# Designing a minibinder for a NUDIX hydrolase

The target is a NUDIX hydrolase from Chengkuizengella, possibly a single domain of the protein.

Target sequence: MRPIKNITKAAITLNDKILLTKNKDKDGDYFLLPSEPQKSGEQLRVTLKRGFTTKSGYEIDVHEMLYVKEYMAEYYDNPEWEKETHQVDYYFKCNFSKDEITNANKLNLDKNIYEWIDLEALDGVRVYPEDLENILKYGHS

Starting binder sequence: QSEEERRRRDELQSQLALRFLEAMRAMSARGLSPEERKAYVSRLREIEALPPAEAIKEVEALIAQ

Backbone model:
């Protein structure tokens, strides 16, 4: 009855920083992991690699799954929700490919979209999921 | 019937996804300037809007360049 949406999330780290997408709402800036909804016919890792590279222009390698997190629309305070949402987020450890790192020119990511945040500073920024630091700390192969 | 059509669509999407990965790997290996990368990715996004069978051929042509 209710469709389940599968969303891939990239935990891309480099030099003790994590790459996040910058967003804004009425309360100011907030940060999300880069993500891509799964297409039918694609494996999750393929979806994430394709989605990130198409949006950013840079190739990543997708490694182990760190965590799986499930969301249900019932937790929204919106009784008029016409379509109940059931979403599963899959978190993967990722790195930029060796070729991207070894090219003479450094990564030229769009600073309007992306920001590098120190892993040690995550508890001081408005980031979602709110337990991202725990996912990164305790998630492993 | 419609399950066979869905299966064929998924098979084509799987093939297309692999070709996209090959194109993206080729882009990374070439060490393109930011401007050249933007053009390459823009072309890939145009190809993505095509029917999968046609998209596969266009990605293969892009890789061969």
């Amino acid at each position: 009855m209710r469709p389940i949406k599968n969303i891939t999330k990239a935990a891309i780290t480099l030099n003790d920083k994590i790459l996040l997408t910058k967003n804004k709402d009425k309360d100011g800036d907030y940060f999300l992991l880069p993500s891509e909804p799964q297409k039918s016919g694609e494996q999750l890792r393929v979806t994430l690699k394709r989605g990130f590279t198409t949006k950013s222009g840079y190739e990543i390698d997708v490694h182990e799954m760190l965590y799986v997190k499930e969301y249900m629309a019932e937790y929204y305070d919106n009784p008029e929700w016409e379509k109940e949402t059931h979403q599963v987020d899959y978190y993967f450890k990722c790195n930029f490919s060796k070729d991207e790192i070894t090219n003479a020119n450094k990564l030229n990511l769009d600073k309007n979209i992306y920001e590098w945040i120190d892993l040690e500073a995550l508890d001081g920024v408005r980031v979602y999921p709110e337990d991202l630091e725990n996912i990164l700390k305790y998630g492993h192969s | 019937q419609s399950e066979e059509e869905r299966r064929r669509r998924d098979e084509l999407q799987s093939q297309l996804a692999l070709r996209f990965l090959e194109a993206m790997r080729a882009m990374s290996a070439r060490g393109l300037s930011p401007e050249e990368r933007k053009a390459y990715v823009s072309r890939l996004r145009e190809i993505e809007a095509l029917p999968p069978a046609e998209a596969i051929k266009e990605v293969e042509a892009l890789i061969a360049q």

Every structure and every verdict on binding here comes from computation, not from experiment.

## The two binder helices facing the target

What does Ala29His do on helix 1 of the starting binder?

Prediction: The change is neutral. Alanine only grazes target Asp99, as does histidine, so the larger side chain finds no new partner. Binder Gln13 also stops packing against target Gly41, at no apparent cost. The starting design remains the parent, the best design so far and the basis for the next variant.

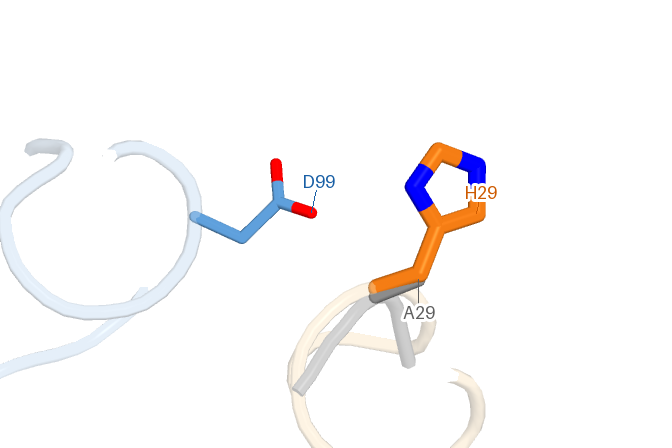
Ala29His near target Asp99, with the old side chain in gray, the new one in orange and target residues in blue. In every panel, a dashed line is a polar contact in that particular model; the text follows the consensus of the predictions, so the two can differ.

How does Met24Gln/Glu48Gly compare with the parent?

Prediction: It ranks lower. In the parent, Met24 on helix 1 rests against target Arg50 and Thr53, while Glu48 on helix 2 forms salt bridges with target Lys39 and Arg50. Glutamine makes the first site more polar, and glycine removes the charge at the second. Either could matter, and the variant has no reliable modelled pose to show which.

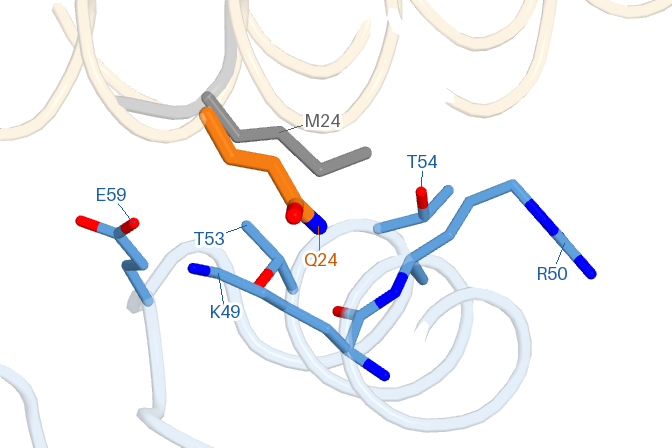
Met24Gln overlaid on the parent's pose, with target Arg50, Thr53 and their neighbours.

What follows from Arg37Gln on helix 2?

Prediction: Predicted binding is weaker. Arg37 hydrogen-bonds to the backbone of target Gly57, lies against Tyr58 and forms a salt bridge with Glu100. The variant cannot be placed with confidence, but a shorter, uncharged glutamine would lose the salt bridge and might not reach the backbone.

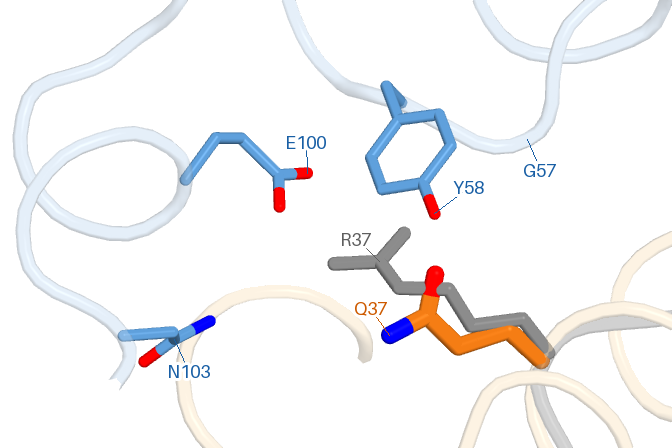
Arg37Gln on the parent's pose, beside target Gly57, Tyr58 and Glu100.

How does Ser14Asn/Ala17Pro/Glu48Pro fare?

Prediction: The combination is deleterious. On helix 1 of the parent, Ser14 brushes target Gly41 and Ala17 packs against target Glu42. Proline lacks the backbone NH that a helix needs, so both helices may be distorted, and the salt bridges of Glu48 cannot survive. No dependable pose emerges, and the blame cannot be divided.

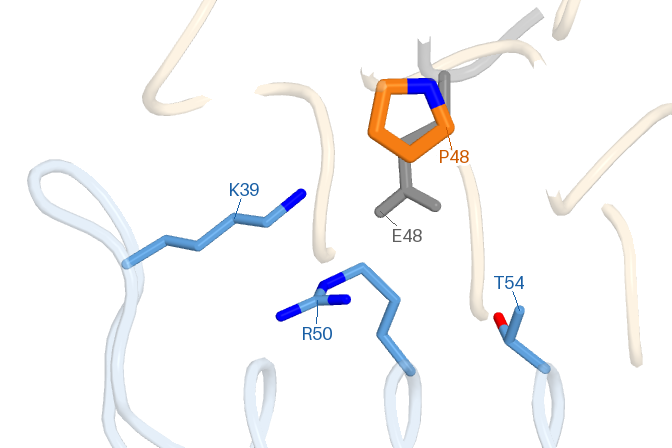
Glu48Pro superimposed on the parent's pose, near target Lys39, Arg50 and Thr54.

What is the effect of Arg25Ala on helix 1?

Prediction: This variant ranks worse. Arg25 lies against target Glu59 and forms salt bridges with both Glu59 and Asp99. The variant's placement is uncertain, but alanine has neither the reach nor the charge to serve this acidic patch, which probably explains the loss.

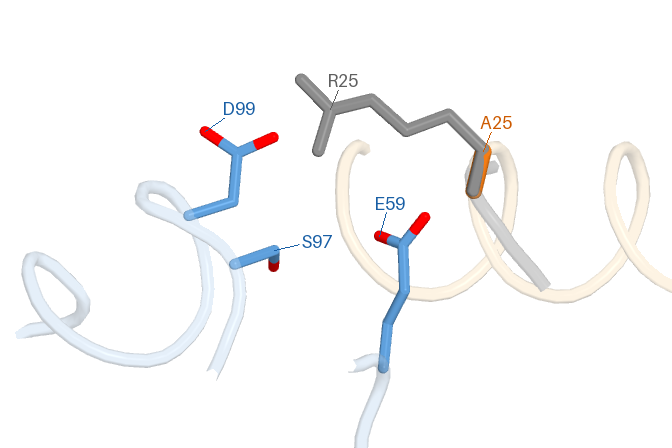
Arg25Ala laid onto the parent's pose, with target Glu59, Ser97 and Asp99.

Where does Gln13Lys/Gly31Lys/Arg45Ile rank?

Prediction: It ranks lower than the parent. Gln13 on helix 1 packs against target Lys39 and Gly41 and hydrogen-bonds to Glu42. Gly31, in a binder loop, scarcely meets target Asn103, and Arg45 on helix 2 leans on target Thr54. A new lysine might be repelled by target Lys39, the loop might need glycine's flexibility, or isoleucine might be too short. Without a trustworthy pose, all remain guesses.

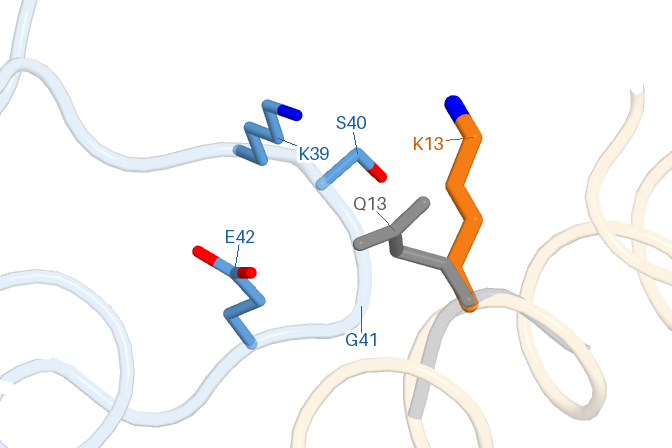
Gln13Lys on the parent's pose, beside the target loop from Lys39 to Glu42.

## Around the target's Val46 to Thr54 helix and acidic patch

What happens with Arg6Gln/Ser28Thr, both on helix 1?

Prediction: Predicted binding is stronger, and this variant becomes the parent. Thr28 keeps serine's hydrogen bonds to target Glu59 and Glu100 and adds packing against Asp99 and Glu100. Gln6 lightly touches target Ser40, where arginine had no lasting contact. Threonine's extra methyl group is a plausible source of the gain, though neither change is tested alone.

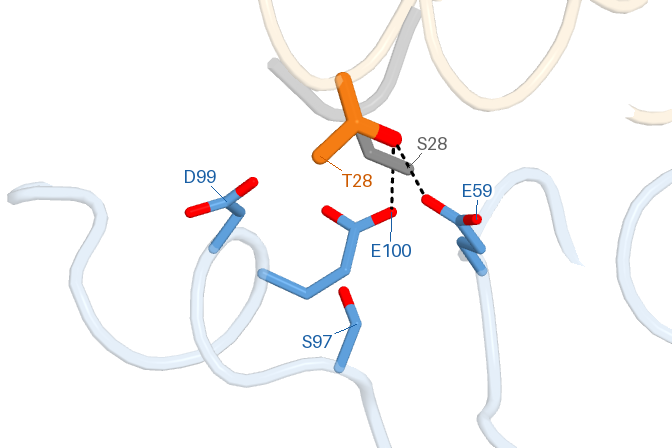
Ser28Thr among target Glu59, Ser97, Asp99 and Glu100.

What does Leu21Glu do in the middle of helix 1?

Prediction: The ranking is about the same, and the parent stays. Leucine's packing against target Val46 and Lys49 gives way to a salt bridge with Lys49. Binder Met24 gains contact with that lysine, while binder Glu48 trades its salt bridge to target Lys39 for a hydrogen bond and packing with Thr54. Binder Ala17 loses contact with target Glu42. The gains and losses appear to cancel.

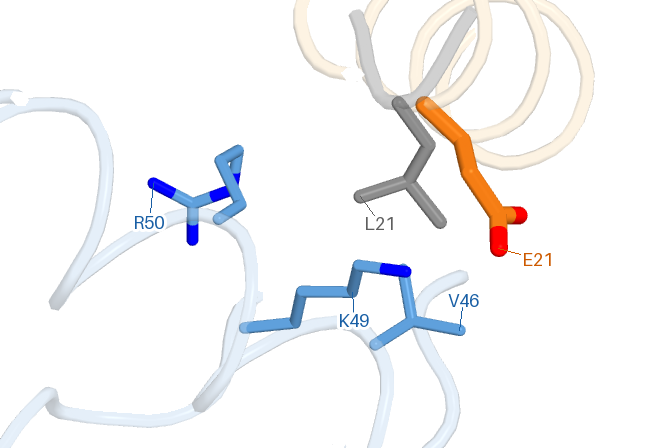
Leu21Glu facing target Val46, Lys49 and Arg50.

And Met24Ile, one turn further along?

Prediction: The variant ranks far higher and is carried forward. In the current parent, methionine packs against target Thr53; isoleucine keeps that contact and also meets Glu59. A branched, less flexible hydrophobic side chain seems to fit the space between them better. As the only change, it earns the credit.

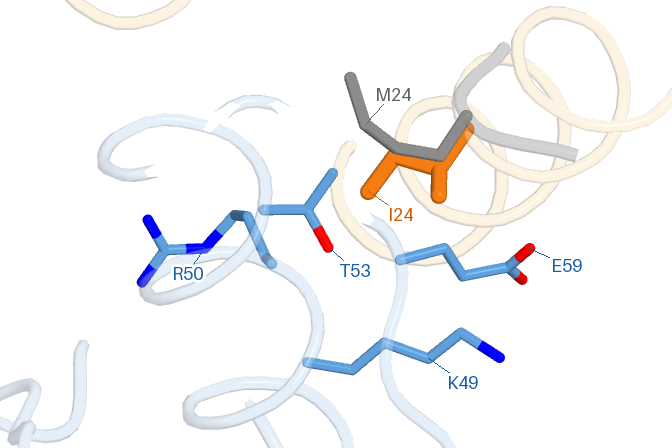
Met24Ile with target Lys49, Arg50, Thr53 and Glu59.

How does Leu21Phe/Thr28Val/Glu48Gln compare?

Prediction: Predicted binding is much weaker. Phe21 touches target Val46 and Lys49, as leucine does. Valine resembles threonine in shape but has no hydroxyl, so position 28 loses its hydrogen bond to target Glu59 and packs only against Asp99. Gln48 replaces the salt bridges to target Lys39 and Arg50 with hydrogen bonds to Arg50 and Thr54. Binder Arg45 also loses its bond to the backbone of target Lys55. The lost polar contacts are the likeliest cause.

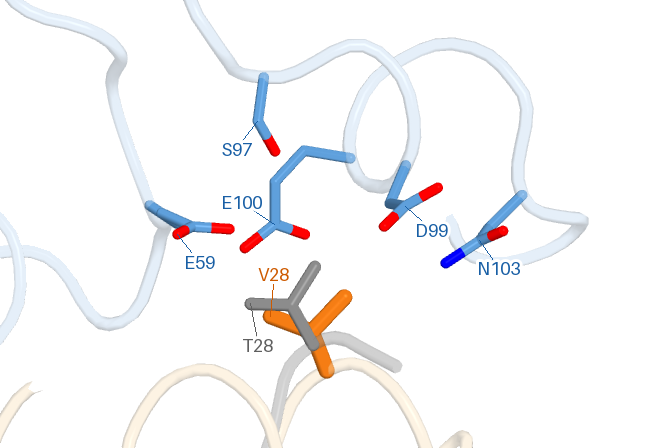
Thr28Val near target Glu59, Asp99 and Glu100.

What about Leu21Tyr/Glu48Gln?

Prediction: This pair ranks far worse. Tyr21 keeps contact with target Lys49 but not Val46. Gln48 hydrogen-bonds to target Arg50 and rests on Thr54, again without salt bridges. Binder Asp10 stops packing on target Ser40 and Gly41, and binder Gln13 loses its hydrogen bond to target Glu42. This variant and the previous one share a neutral residue at 48 and an aromatic at 21, so either feature could be responsible.

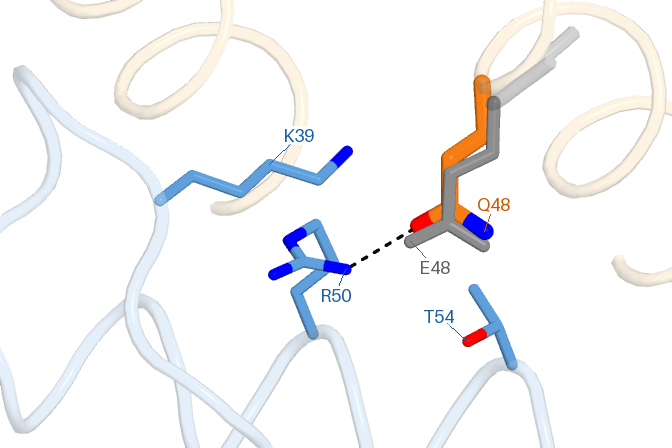
Glu48Gln beside target Lys39, Arg50 and Thr54.

What is the outcome of Leu21Tyr/Ile24Glu?

Prediction: The changes are strongly deleterious, and the complex has no convincing pose. They remove the leucine that covers target Val46 and Lys49 and the isoleucine that meets Thr53 and Glu59. Glutamate at 24 would bring a negative charge close to target Glu59, and the bulky tyrosine may add to the trouble.

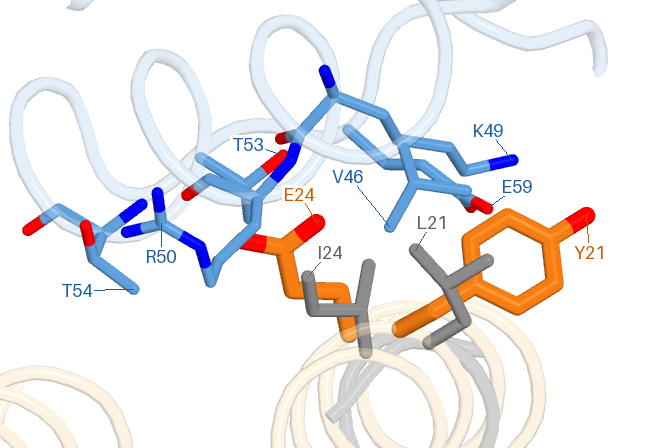
Leu21Tyr/Ile24Glu overlaid on the parent's pose, with target Val46, Lys49, Thr53 and Glu59.

How does Gln1Met/Phe20Met/Glu48Asp fare?

Prediction: It ranks better and becomes the parent. Position 1, at the binder's tip, has no stable target contact before or after. On helix 1, Met20 keeps phenylalanine's packing against target Arg50 but gives up Thr54, and binder Leu21 now reaches Arg50 too. Asp48 retains the salt bridges to target Lys39 and Arg50 and adds a backbone hydrogen bond with Lys39, though it still lies near the like-charged target Glu36. A shorter acid and a more flexible neighbour may fit better around Arg50, but their effects are not separated.

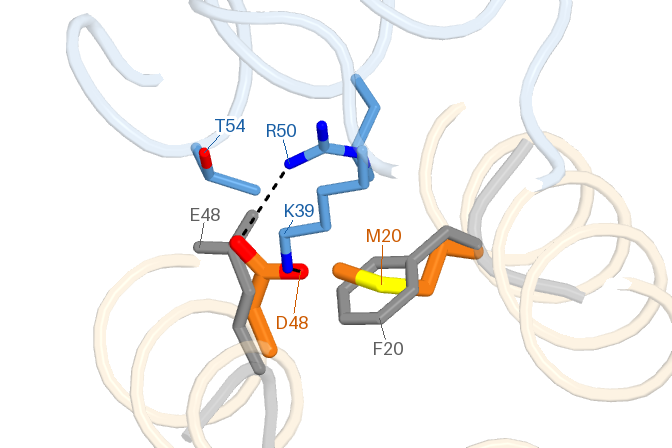
Phe20Met and Glu48Asp around target Lys39, Arg50 and Thr54.

## From target Glu42 to Asp99, and the surrounding binder surface

What does Ala17Ser do on helix 1?

Prediction: The change is neutral and is not kept. Serine preserves alanine's packing against target Glu42 and adds a hydrogen bond to it, but binder Gln13 loses its own bond to that residue. One donor seems simply to replace another.

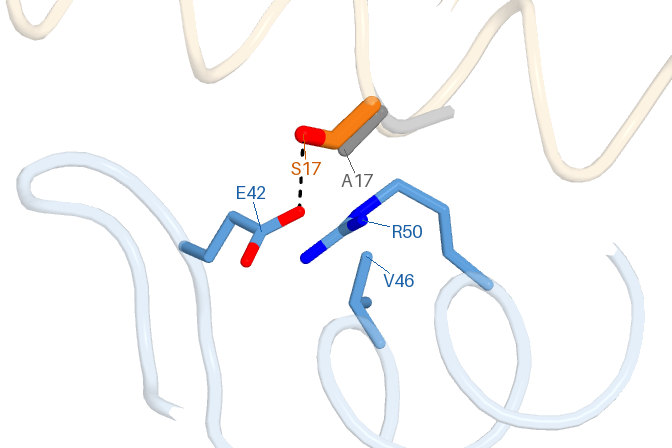
Ala17Ser with target Glu42, Val46 and Arg50.

Where does Glu22Ala/Lys57Pro rank?

Prediction: It ranks about level with the parent, which stays. Neither position 22 on helix 1 nor position 57 on helix 3 engages the target steadily, before or after. Packing shifts elsewhere: binder Gln13 gains target Gly41, binder Leu21 loses target Arg50, and binder Thr28 sits less closely on target Glu59. Proline appears tolerable at this site away from the interface.

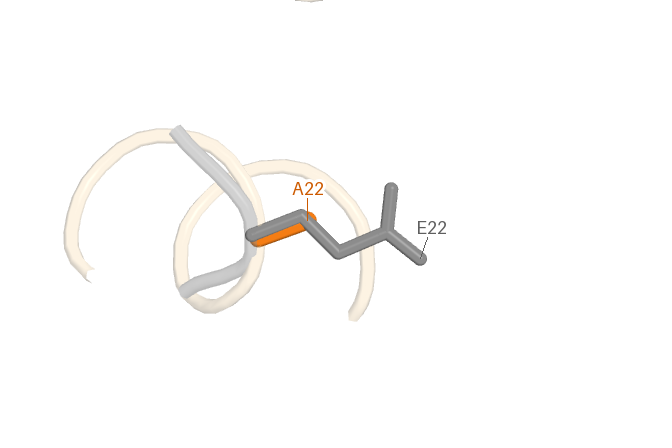
Glu22Ala, with no target residue close enough to draw.

What follows from Ala17Ile/Thr28Ala?

Prediction: Predicted binding is far weaker. Isoleucine adds bulk where alanine already touches target Glu42. Alanine at 28 cannot make threonine's hydrogen bond to target Glu59 and offers less packing against Glu59 and Glu100. Crowding, the missing hydroxyl or both could be at fault, since the variant's position on the target is unresolved.

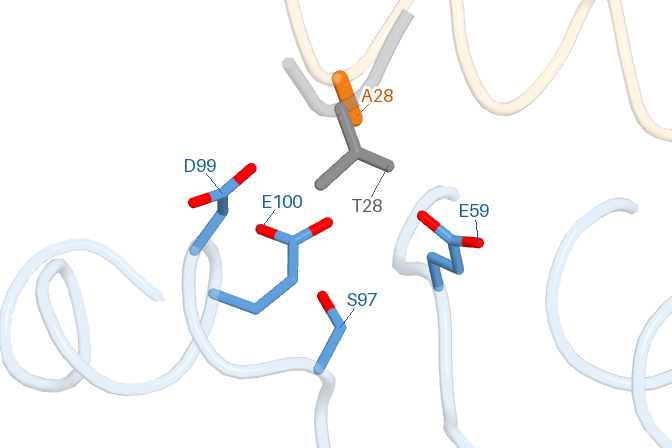
Thr28Ala laid onto the parent's pose, near target Glu59, Asp99 and Glu100.

What is the effect of Ser42Asp on helix 2?

Prediction: Predicted binding is essentially unchanged, so the parent stays. Neither serine nor aspartate makes a persistent target contact, which presumably leaves the new charge with little to attract or repel.

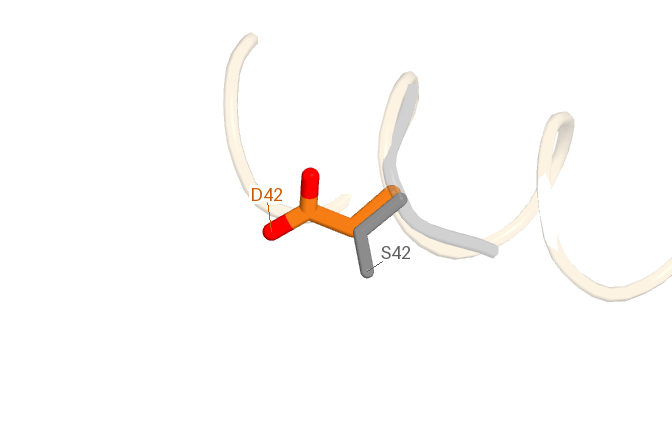
Ser42Asp, with no target residue within drawing range.

How does Ala29Lys on helix 1 compare?

Prediction: It is neutral and is not carried forward. Lysine could in principle pair with target Asp99, yet it only skims that residue, like alanine and histidine before it. An opposite charge nearby does not guarantee a salt bridge.

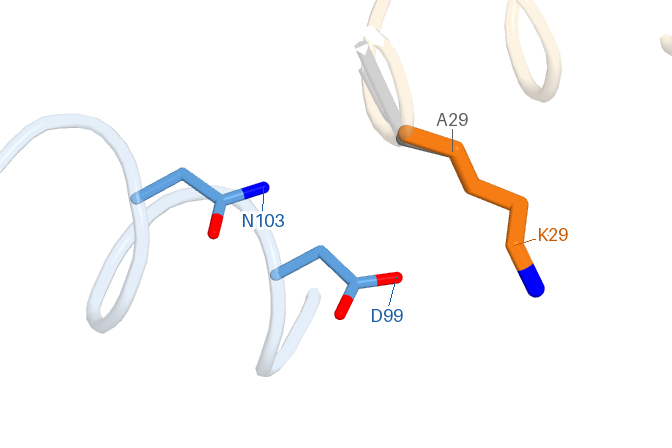
Ala29Lys near target Asp99 and Asn103.

## The whole interface

The best design carries Gln1Met/Arg6Gln/Phe20Met/Met24Ile/Ser28Thr/Glu48Asp. It ranks far higher than the starting binder, and its interface is modelled with confidence.

Final binder sequence: MSEEEQRRRDELQSQLALRMLEAIRAMTARGLSPEERKAYVSRLREIDALPPAEAIKEVEALIAQ

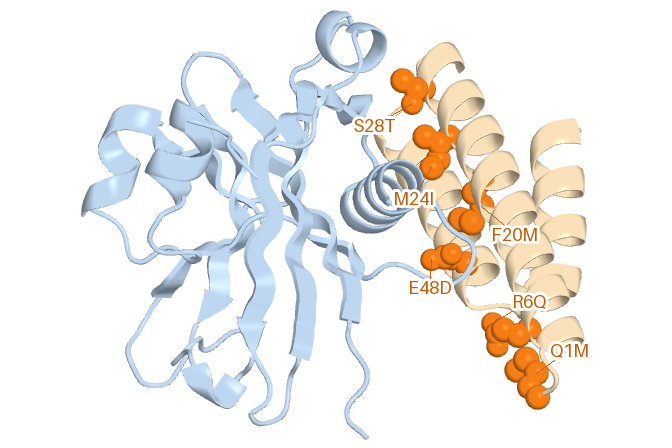
The whole final complex, with the target in pale blue, the binder in pale orange and side chains that differ from the start as orange spheres.

At the centre, the predictions favor nonaromatic, hydrophobic side chains on helix 1. The clearest case is isoleucine at 24, against target Thr53 and Glu59. Beside it, Met20 packs on target Arg50 and Leu21 on target Val46, Lys49 and Arg50, although a glutamate paired with Lys49 does about as well at 21.

Around this centre, they favor complementary polar groups. The target's acidic patch suits Thr28, with its hydroxyl bonded to Glu59, and Arg37, which reaches Glu100 and the Gly57 backbone. Binder Arg25 is worth keeping because its removal is deleterious in the starting design, though it is not among the final modelled contacts. Target Lys39 and Arg50 suit an acid at 48, aspartate in the best design. Binder Asp10, Gln13 and a small residue at 17 hold the target loop from Lys39 to Glu42, while binder Val41 and Arg45 meet the target between Thr54 and Gly57.

The predictions argue against removing the charge at 25 or 37. On weaker evidence, from combined changes, they also disfavor a neutral residue at 48, loss of the hydroxyl at 28, polar residues at 24, aromatics at 21, bulk at 17 and proline within the contacting helices. Binder positions 22, 29, 42 and 57 tolerate the changes tried, with no predicted gain.